A binder for this site must bury a small nonpolar patch on a helical surface rich in acidic side chains, which are costly to remove from water without polar partners. The target is a DUF4844 domain-containing protein from Hymenobacter, and the binder is a 73-residue minibinder that meets it with two helices.

Target sequence: MKHAILAGLLTLGALAANAQTGKIKVPAQAITQLEDLKELTKAEVAKAGKATKAHAEVRPDLNRYLVISADDFLRVTKEQPTKEAYLKCLDNGLARVAPLTETATDRQQVAEYFQELMEIVGLESSEGRLDSFVGAAGKARQ

Starting binder sequence: DEDEDHNDPSLTPAEEARVRTRRIRAIGRNIRIIARLTAIMIDLAETGAPEAEYQKFAGIFESSIAHLLRLLA

Predicted structure:
């Protein structure tokens, strides 16, 4: 009971914080550029799956999750573009990809993708999220 | 020419620098996207992908070039 209520309050609190803080002046081309990046990511998944072999099943799942993050950024941009909403998108997106990105190289590539999302919408800082994600490489196993 | 904000001639020096930095970053991002699109379009051509798929990325390529040219003007 108490843990379910606490989890519910955290969810409601995140929504309220999103509504009250940090509106971002989003560039006029952001929606188009997010849509284009999403299509690029889908095409790059297909190319990697045909040309690469080592971790093919992991790579398609990884890039599918990155498409979900591009969609999250699109949703926030269309609804209410606030710093806190975009940072929540980063938190959720990084959590999804963390089990699939065991090496520092993989994590650096994922961090670069999120950096592009940030640049497109005008989010100036991940407030340490991307650096922490890269620095935690290898720790997700143990 | 600081052109993305040409409708706001009263920018402070700090705002002017921010606009210029954003423009430079947008230029770099567009160049990288064009390079990635080129790689995808070459791959689609080499693997005999459907023409409709190639034309989708050709459209994005054209839009990216047009945007880059506006940023450079």
């Amino acid at each position: 009971m108490k843990h379910a209520i606490l989890a519910g309050l955290l969810t409601l609190g995140a929504l309220a914080a999103n509504a009250q803080t940090g509106k971002i002046k989003v560039p006029a081309q952001a929606i188009t550029q997010l849509e284009d990046l999403k299509e690029l990511t889908k095409a790059e998944v297909a190319k990697a799956g045909k040309a690469t072999k080592a971790h093919a099943e992991v790579r398609p799942d990884l890039n599918r999750y990155l498409v979900i993050s591009a969609d999250d950024f699109l949703r926030v941009t269309k609804e209410q573009p606030t710093k806190e909403a975009y940072l929540k998108c980063l938190d959720n997106g990084l959590a999804r990809v963390a089990p699939l990105t065991e090496t520092a190289t993989d994590r650096q590539q994922v961090a670069e993708y999120f950096q592009e999302l940030m640049e497109i919408v005008g989010l100036e800082s991940s407030e340490g999220r991307l650096d922490s994600f890269v620095g935690a490489a290898g720790k997700a196993r143990q | 020419d600081e052109d993305e904000d040409h409708n706001d001639p009263s920018l402070t020096p700090a705002e002017e620098a921010r606009v210029r930095t954003r423009r430079i970053r947008a230029i770099g991002r567009n160049i990288r996207i064009i390079a990635r699109l080129t790689a995808i379009m070459i791959d689609l051509a080499e693997t005999g992908a459907p023409e409709a798929e190639y034309q989708k990325f050709a459209g994005i390529f054209e839009s990216s070039i047009a945007h880059l040219l506006r940023l450079l003007a």

All structures and binding outcomes here are computational estimates, and none has been measured. Each variant is made from the running best, initially the starting design, and compared with it. Mutations are always in the binder.

## Variant 1: Arg36 and Lys56

This variant has lysine in place of Arg36 and tyrosine in place of Lys56. Arg36, on helix 1, lies against target Leu40 and forms salt bridges with target Glu44 and Glu116; Lys56, on helix 2, pairs with target Glu39. The modelled interface deteriorates sharply, and the binder cannot be placed reliably. Disrupted charge pairing is a likely cause, though the two mutations' effects cannot be separated.

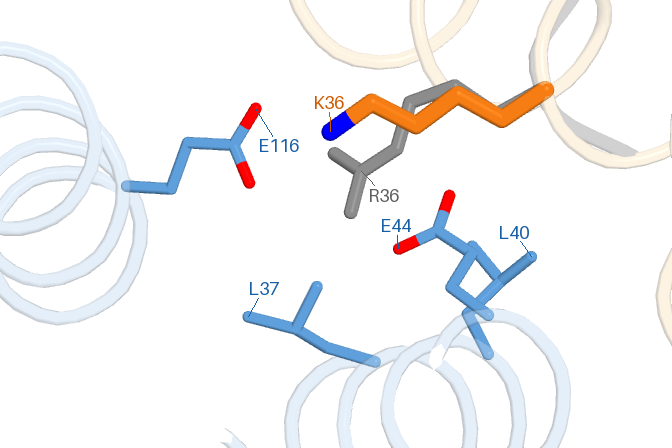
Lysine (orange) in place of Arg36 (gray), overlaid on the earlier pose, with target Leu37, Leu40, Glu44 and Glu116 (blue). These views use one predicted model apiece and draw its polar contacts as dashes; only those that persist from model to model count as bonds in the text.

## Variant 2: Leu37

Phenylalanine in place of Leu37 enlarges a helix 1 side chain that rests on target Leu40. The modelled interface deteriorates. No dependable pose emerges, perhaps because the rigid ring needs more room than this position offers.

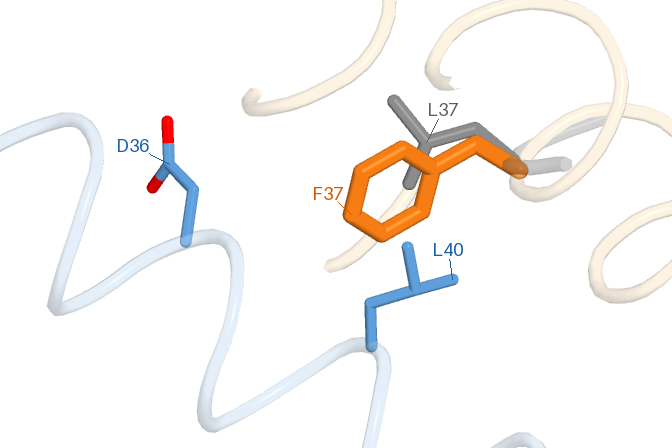
Phenylalanine in place of binder Leu37, with target Asp36 and Leu40.

## Variant 3: Arg29

Arg29, on helix 1, only grazes target Gln33, Glu119 and Ile120. With lysine in its place, the modelled interface deteriorates and the pose becomes uncertain. The charge is conserved, so arginine's reach may matter, but such faint contacts do not explain the result.

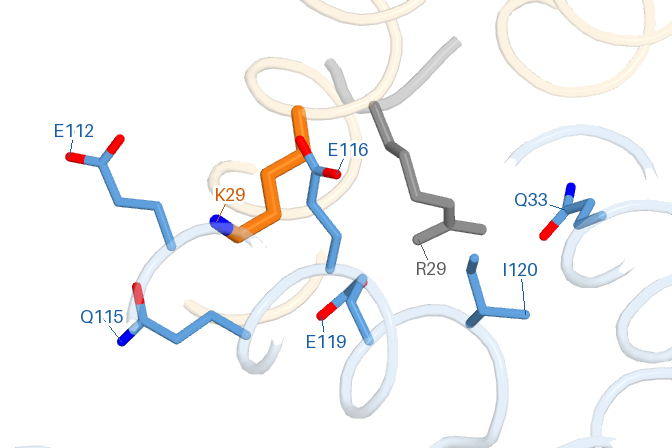
Lysine in place of Arg29, with target residues including Gln33, Glu116, Glu119 and Ile120.

## Variant 4: Leu37 and Lys56

Histidine in place of Leu37 accompanies arginine in place of Lys56. The original residues contact target Leu40 and Glu39, respectively. A large deterioration of the modelled interface follows, leaving no trustworthy pose. A polar ring may be a poor neighbour for target Leu40, although the arginine could also contribute.

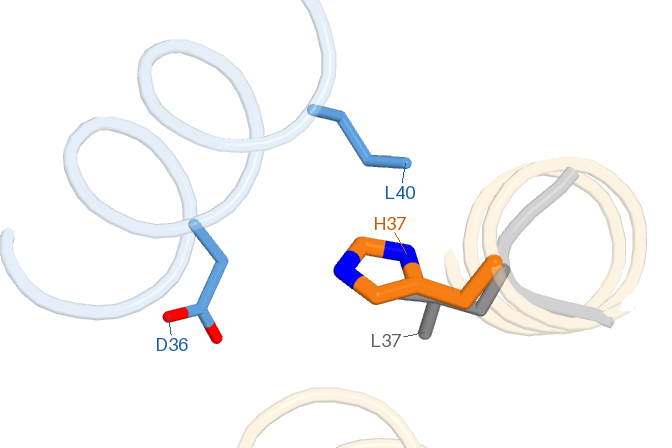
Histidine in place of binder Leu37, overlaid on the earlier pose, with target Asp36 and Leu40.

## Variant 5: Met41

Arginine in place of Met41 adds charge at a helix 1 position with no consistent target contact. The modelled interface deteriorates, and the binder's placement is unresolved. The contacts offer no explanation; the charge might disturb the binder's own packing.

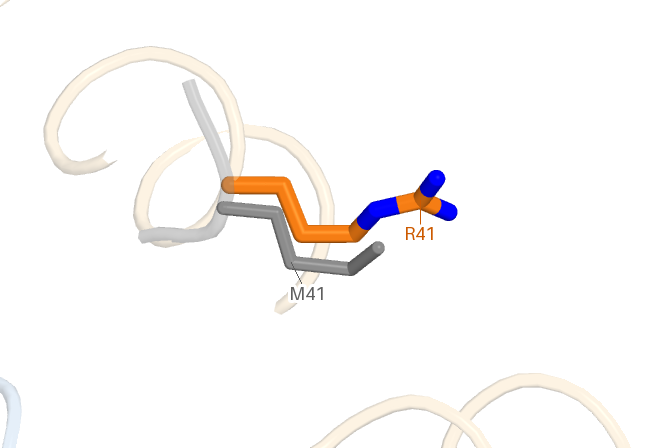
Arginine in place of Met41, with no target residue near enough to draw.

## Variant 6: Ile40

Ile40, on helix 1, sits against target Ala43, Glu44 and Lys47. Tryptophan in its place causes the modelled interface to deteriorate. No reliable pose is found, possibly because the indole is too bulky for a spot that isoleucine already fills.

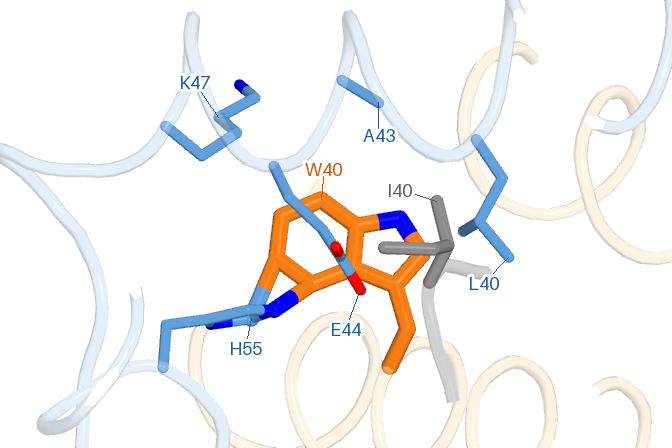
Tryptophan in place of Ile40, with target Leu40, Ala43, Glu44, Lys47 and His55.

## Variant 7: Arg36

Methionine in place of Arg36 offers a long, neutral chain where arginine covers target Leu40 and pairs with target Glu44 and Glu116. The modelled interface deteriorates severely, with no clear placement of the binder. Methionine cannot form salt bridges, which suggests that nonpolar contact alone is insufficient here.

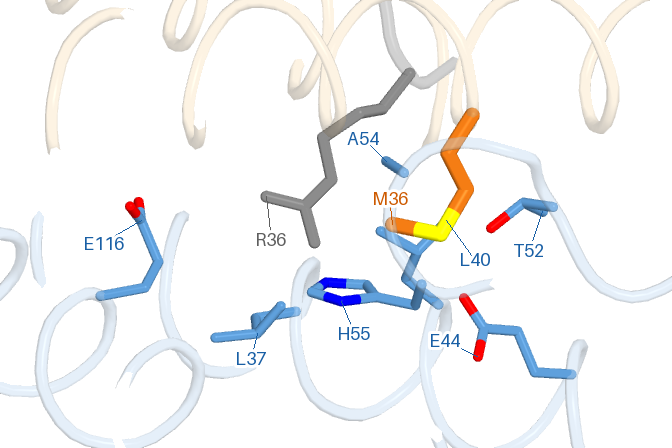
Methionine in place of Arg36, with target residues including Leu40, Glu44 and Glu116.

## Variant 8: Ile33

Tryptophan in place of Ile33 enlarges a helix 1 residue that only brushes target Leu40. The modelled interface improves greatly, and this variant becomes the running best.

Trp33 nestles against target Gln33, Asp36, Leu37, Leu40 and Ile120 and forms a hydrogen bond with target Glu116. The indole probably suits this patch because its broad face covers nonpolar surface beyond isoleucine's reach, while its NH can satisfy a carboxylate at the edge. This apparently outweighs the loss of contact between binder Ile40 and target Glu44.

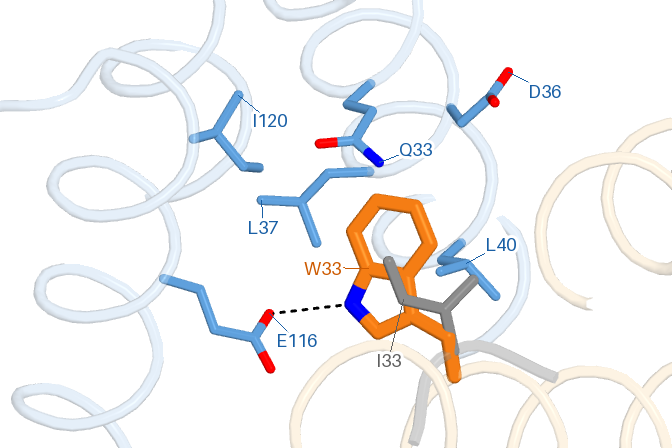
Tryptophan in place of Ile33, with target Gln33, Asp36, Leu37, Leu40, Glu116 and Ile120.

## Variant 9: Asp1 and Trp33

Asparagine in place of Asp1 is combined with serine in place of Trp33. Asp1 lies in a loop without stable target contact, whereas Trp33 covers the patch around target Leu40. The modelled interface deteriorates steeply. Neither new residue holds a target contact, and loss of the indole is the likelier cause, though it is not isolated.

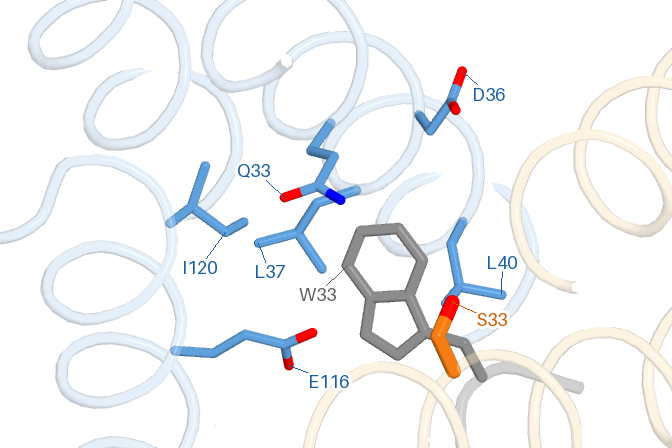
Serine in place of Trp33, with target residues including Leu37, Leu40, Glu116 and Ile120.

## Variant 10: Arg36

Alanine in place of Arg36 shortens the side chain that contacts target Leu40, Glu44 and Glu116. The modelled interface deteriorates. Ala36 keeps none of these contacts, so arginine's packing and salt bridges appear to matter even with Trp33 present.

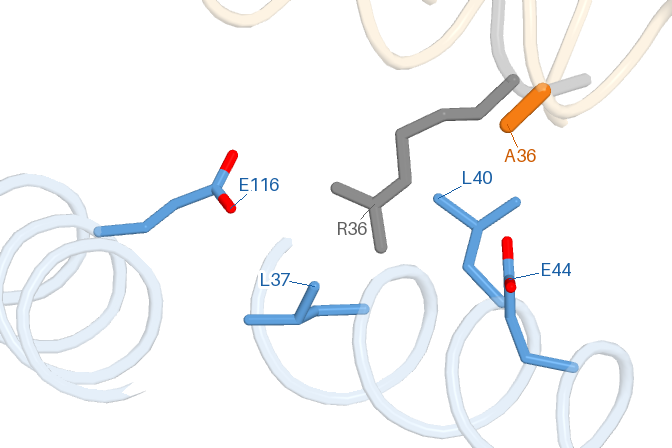
Alanine in place of Arg36, with target Leu37, Leu40, Glu44 and Glu116.

## Variant 11: Phe57

Tyrosine in place of Phe57 adds a hydroxyl to a helix 2 ring that leans on target Glu39 and Ala43. The modelled interface deteriorates greatly, and the pose is no longer well defined. The hydroxyl may be crowded, or buried without a hydrogen-bond partner.

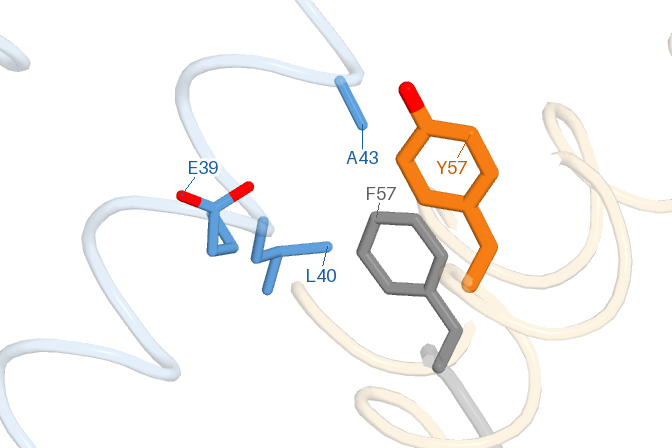
Tyrosine in place of Phe57, with target Glu39, Leu40 and Ala43.

## Variant 12: Ile60

Ile60, on helix 2, lies against target Asp36 and Glu39. With arginine in its place, the modelled interface deteriorates sharply and no credible pose remains. Despite its acidic neighbours, this position probably needs compact nonpolar packing more than a complementary charge.

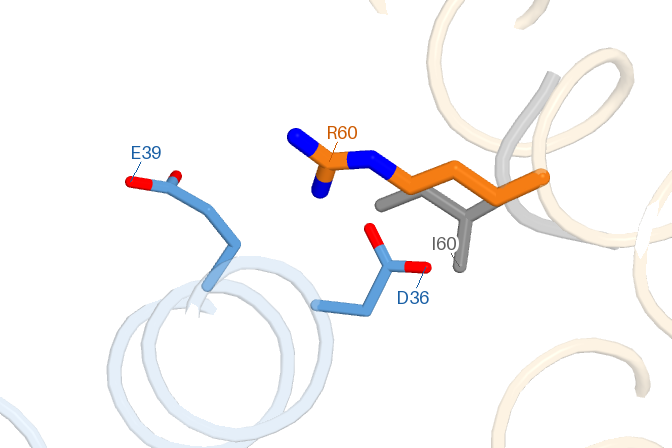
Arginine in place of Ile60, with target Asp36 and Glu39.

## Variant 13: Asp3 and Trp33

This variant carries valine in place of Asp3, a loop residue that skims target Lys25, and valine in place of Trp33, which spans the nonpolar patch. The deterioration of the modelled interface is large. Val3 has no persistent contact and Val33 reaches only target Leu40, while binder Ile40 regains target Glu44. Valine seems too small to replace the indole, although the loop mutation may contribute.

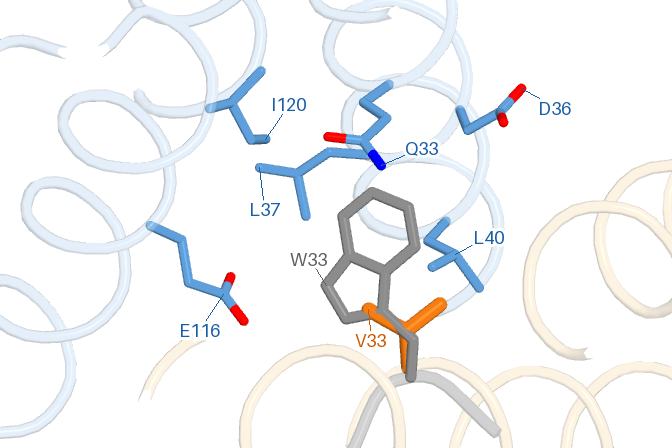
Valine in place of Trp33, with target residues including Leu37, Leu40, Glu116 and Ile120.

## Variant 14: Arg25

Serine in place of Arg25 shortens a helix 1 residue that rests against target Glu119. The modelled interface deteriorates severely. Ser25 makes no lasting contact, binder Arg29 loses target Ile120, and Trp33 loses both its contact with target Gln33 and its hydrogen bond to target Glu116. A long side chain here may steady the next turns of the helix against the target.

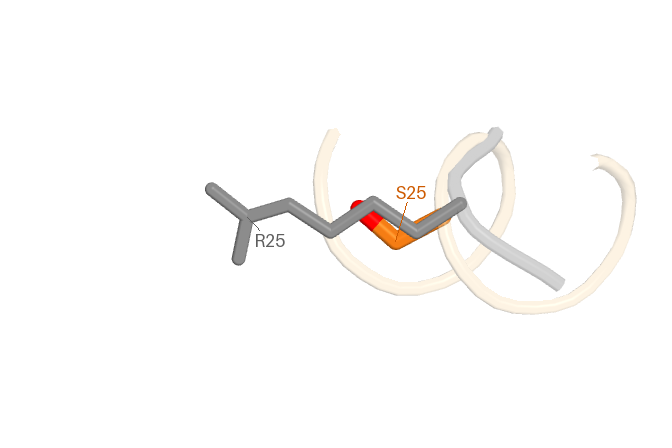
Serine in place of Arg25, with the old binder overlaid on the new pose and no target residue near enough to draw.

## Variant 15: Arg25 and Trp33

Histidine in place of Arg25 and serine in place of Trp33 alter the residues facing target Glu119 and the nonpolar patch, respectively. Together they make the modelled interface deteriorate greatly. The pose shifts: His25 has no stable partner, Ser33 only grazes target Leu40 and Glu116, and binder Ile40 regains target Glu44. Both replacements probably lack the necessary reach.

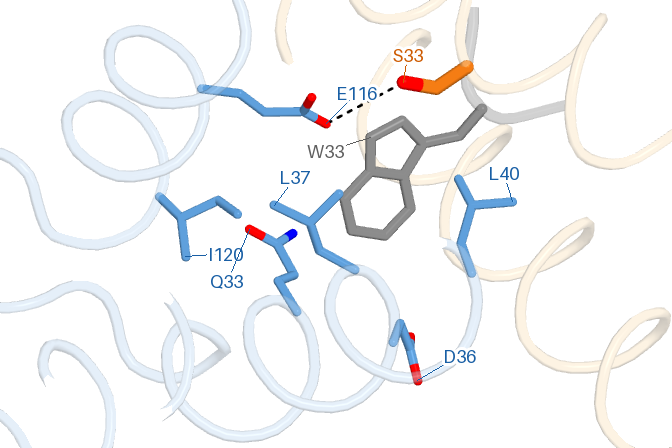
Serine in place of Trp33, with target residues including Gln33, Leu40, Glu116 and Ile120.

## Variant 16: Leu37

Alanine in place of Leu37 trims a side chain in contact with target Leu40. The modelled interface improves, and the mutation joins Trp33 in the running best.

Ala37 itself hardly reaches target Leu40, but binder Phe57 and Ile60 now both settle against that residue. Removing bulk plausibly lets helix 2 close onto the patch. This reading also fits the earlier results with phenylalanine and histidine, although those variants lack Trp33.

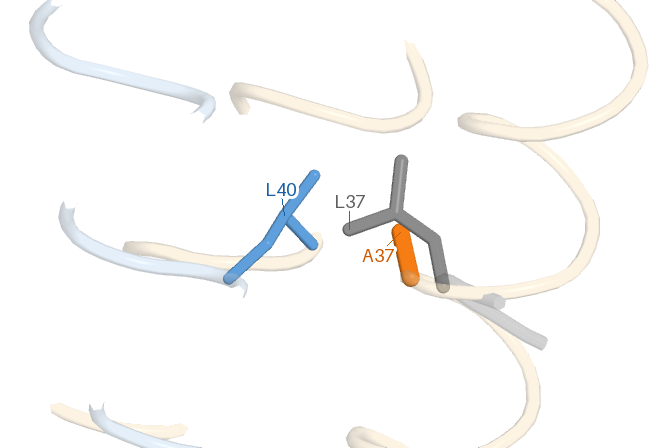
Alanine in place of binder Leu37, with target Leu40.

## Variant 17: Arg25 and Ser63

Glutamine in place of Arg25 comes with arginine in place of Ser63. Arg25 lies against target Glu119, and Ser63, on helix 2, makes marginal contact with target Asp36. The modelled interface improves, so both mutations enter the running best.

Gln25 preserves the contact with target Glu119, suggesting that a long, flexible side chain can serve here without a charge. Arg63 meets target Thr32 and forms a salt bridge with target Asp36. These added contacts are a plausible source of the gain, but neither mutation is tested alone.

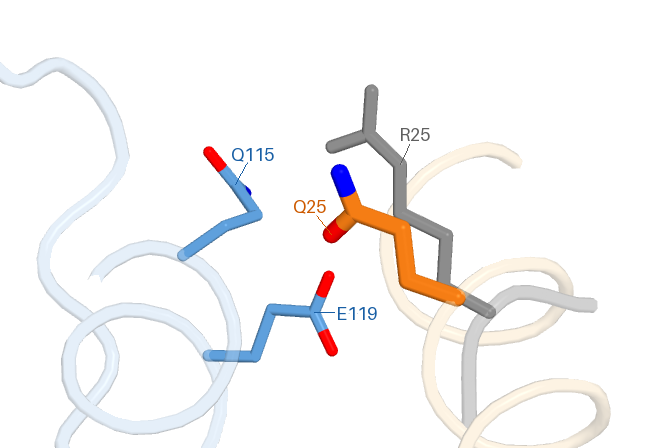
Glutamine in place of Arg25, with target Gln115 and Glu119.

## Variant 18: Arg29 and His67

Lysine in place of Arg29 is paired with phenylalanine in place of His67. Arg29 now lies along target Glu116 and Ile120 and pairs with target Glu119; His67, on helix 2, touches target Gln29 and hydrogen-bonds to target Gln33. The modelled interface is essentially unchanged, and the running best is retained.

Lys29 contacts target Glu116, keeps the salt bridge and hydrogen-bonds to target Gln33. Phe67 rests on target Gln29 and Gln33, while binder Gln25 loses target Glu119. Gains and losses appear to cancel.

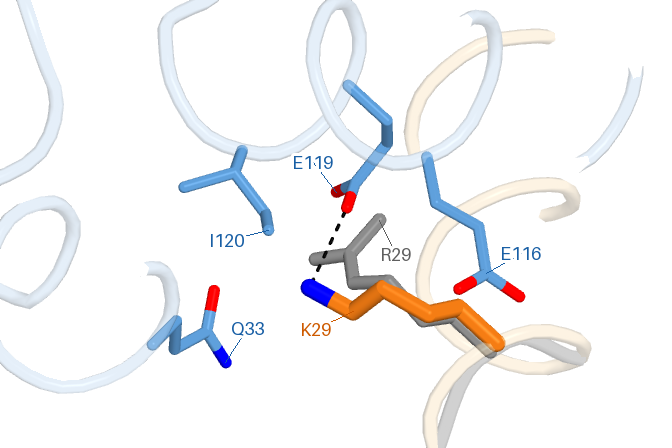
Lysine in place of Arg29, with target Gln33, Glu116, Glu119 and Ile120.

## What the predictions favor

The best design overall is variant 17, which differs from the start by Gln25, Trp33, Ala37 and Arg63. Its modelled interface is greatly improved over the start and is predicted with confidence.

Final binder sequence: DEDEDHNDPSLTPAEEARVRTRRIQAIGRNIRWIARATAIMIDLAETGAPEAEYQKFAGIFERSIAHLLRLLA

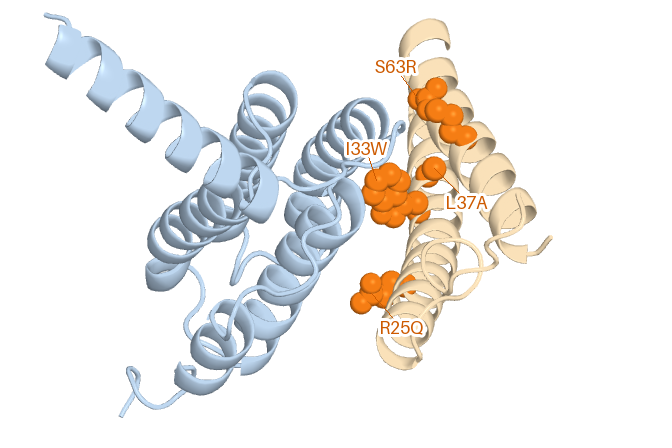
The final complex, with the target pale blue, the binder pale orange and side chains that differ from the start as orange spheres.

The predictions favor a closely fitted nonpolar core around target Leu40. Binder Trp33 covers the patch and hydrogen-bonds to target Glu116, binder Ile40, Phe57 and Ile60 complete the packing, and a small residue at binder position 37 appears to leave room for helix 2.

Around this core, they favor long basic side chains facing the target's acids. Binder Arg36 pairs with target Glu44 and Glu116, and binder Arg29, Lys56 and Arg63 pair with target Glu119, Glu39 and Asp36, respectively. Binder position 25 seems to need enough reach to meet target Glu119. Further salt bridges, untested by mutation, link binder Arg18 and Arg22 to target Glu124 and binder Arg32 to target Glu116.

In the binder, the predictions disfavor small residues at 25 or 33, loss of arginine at 36, added bulk at 37 or 40, a hydroxyl on the ring at 57, and arginine at the nonpolar positions 41 and 60.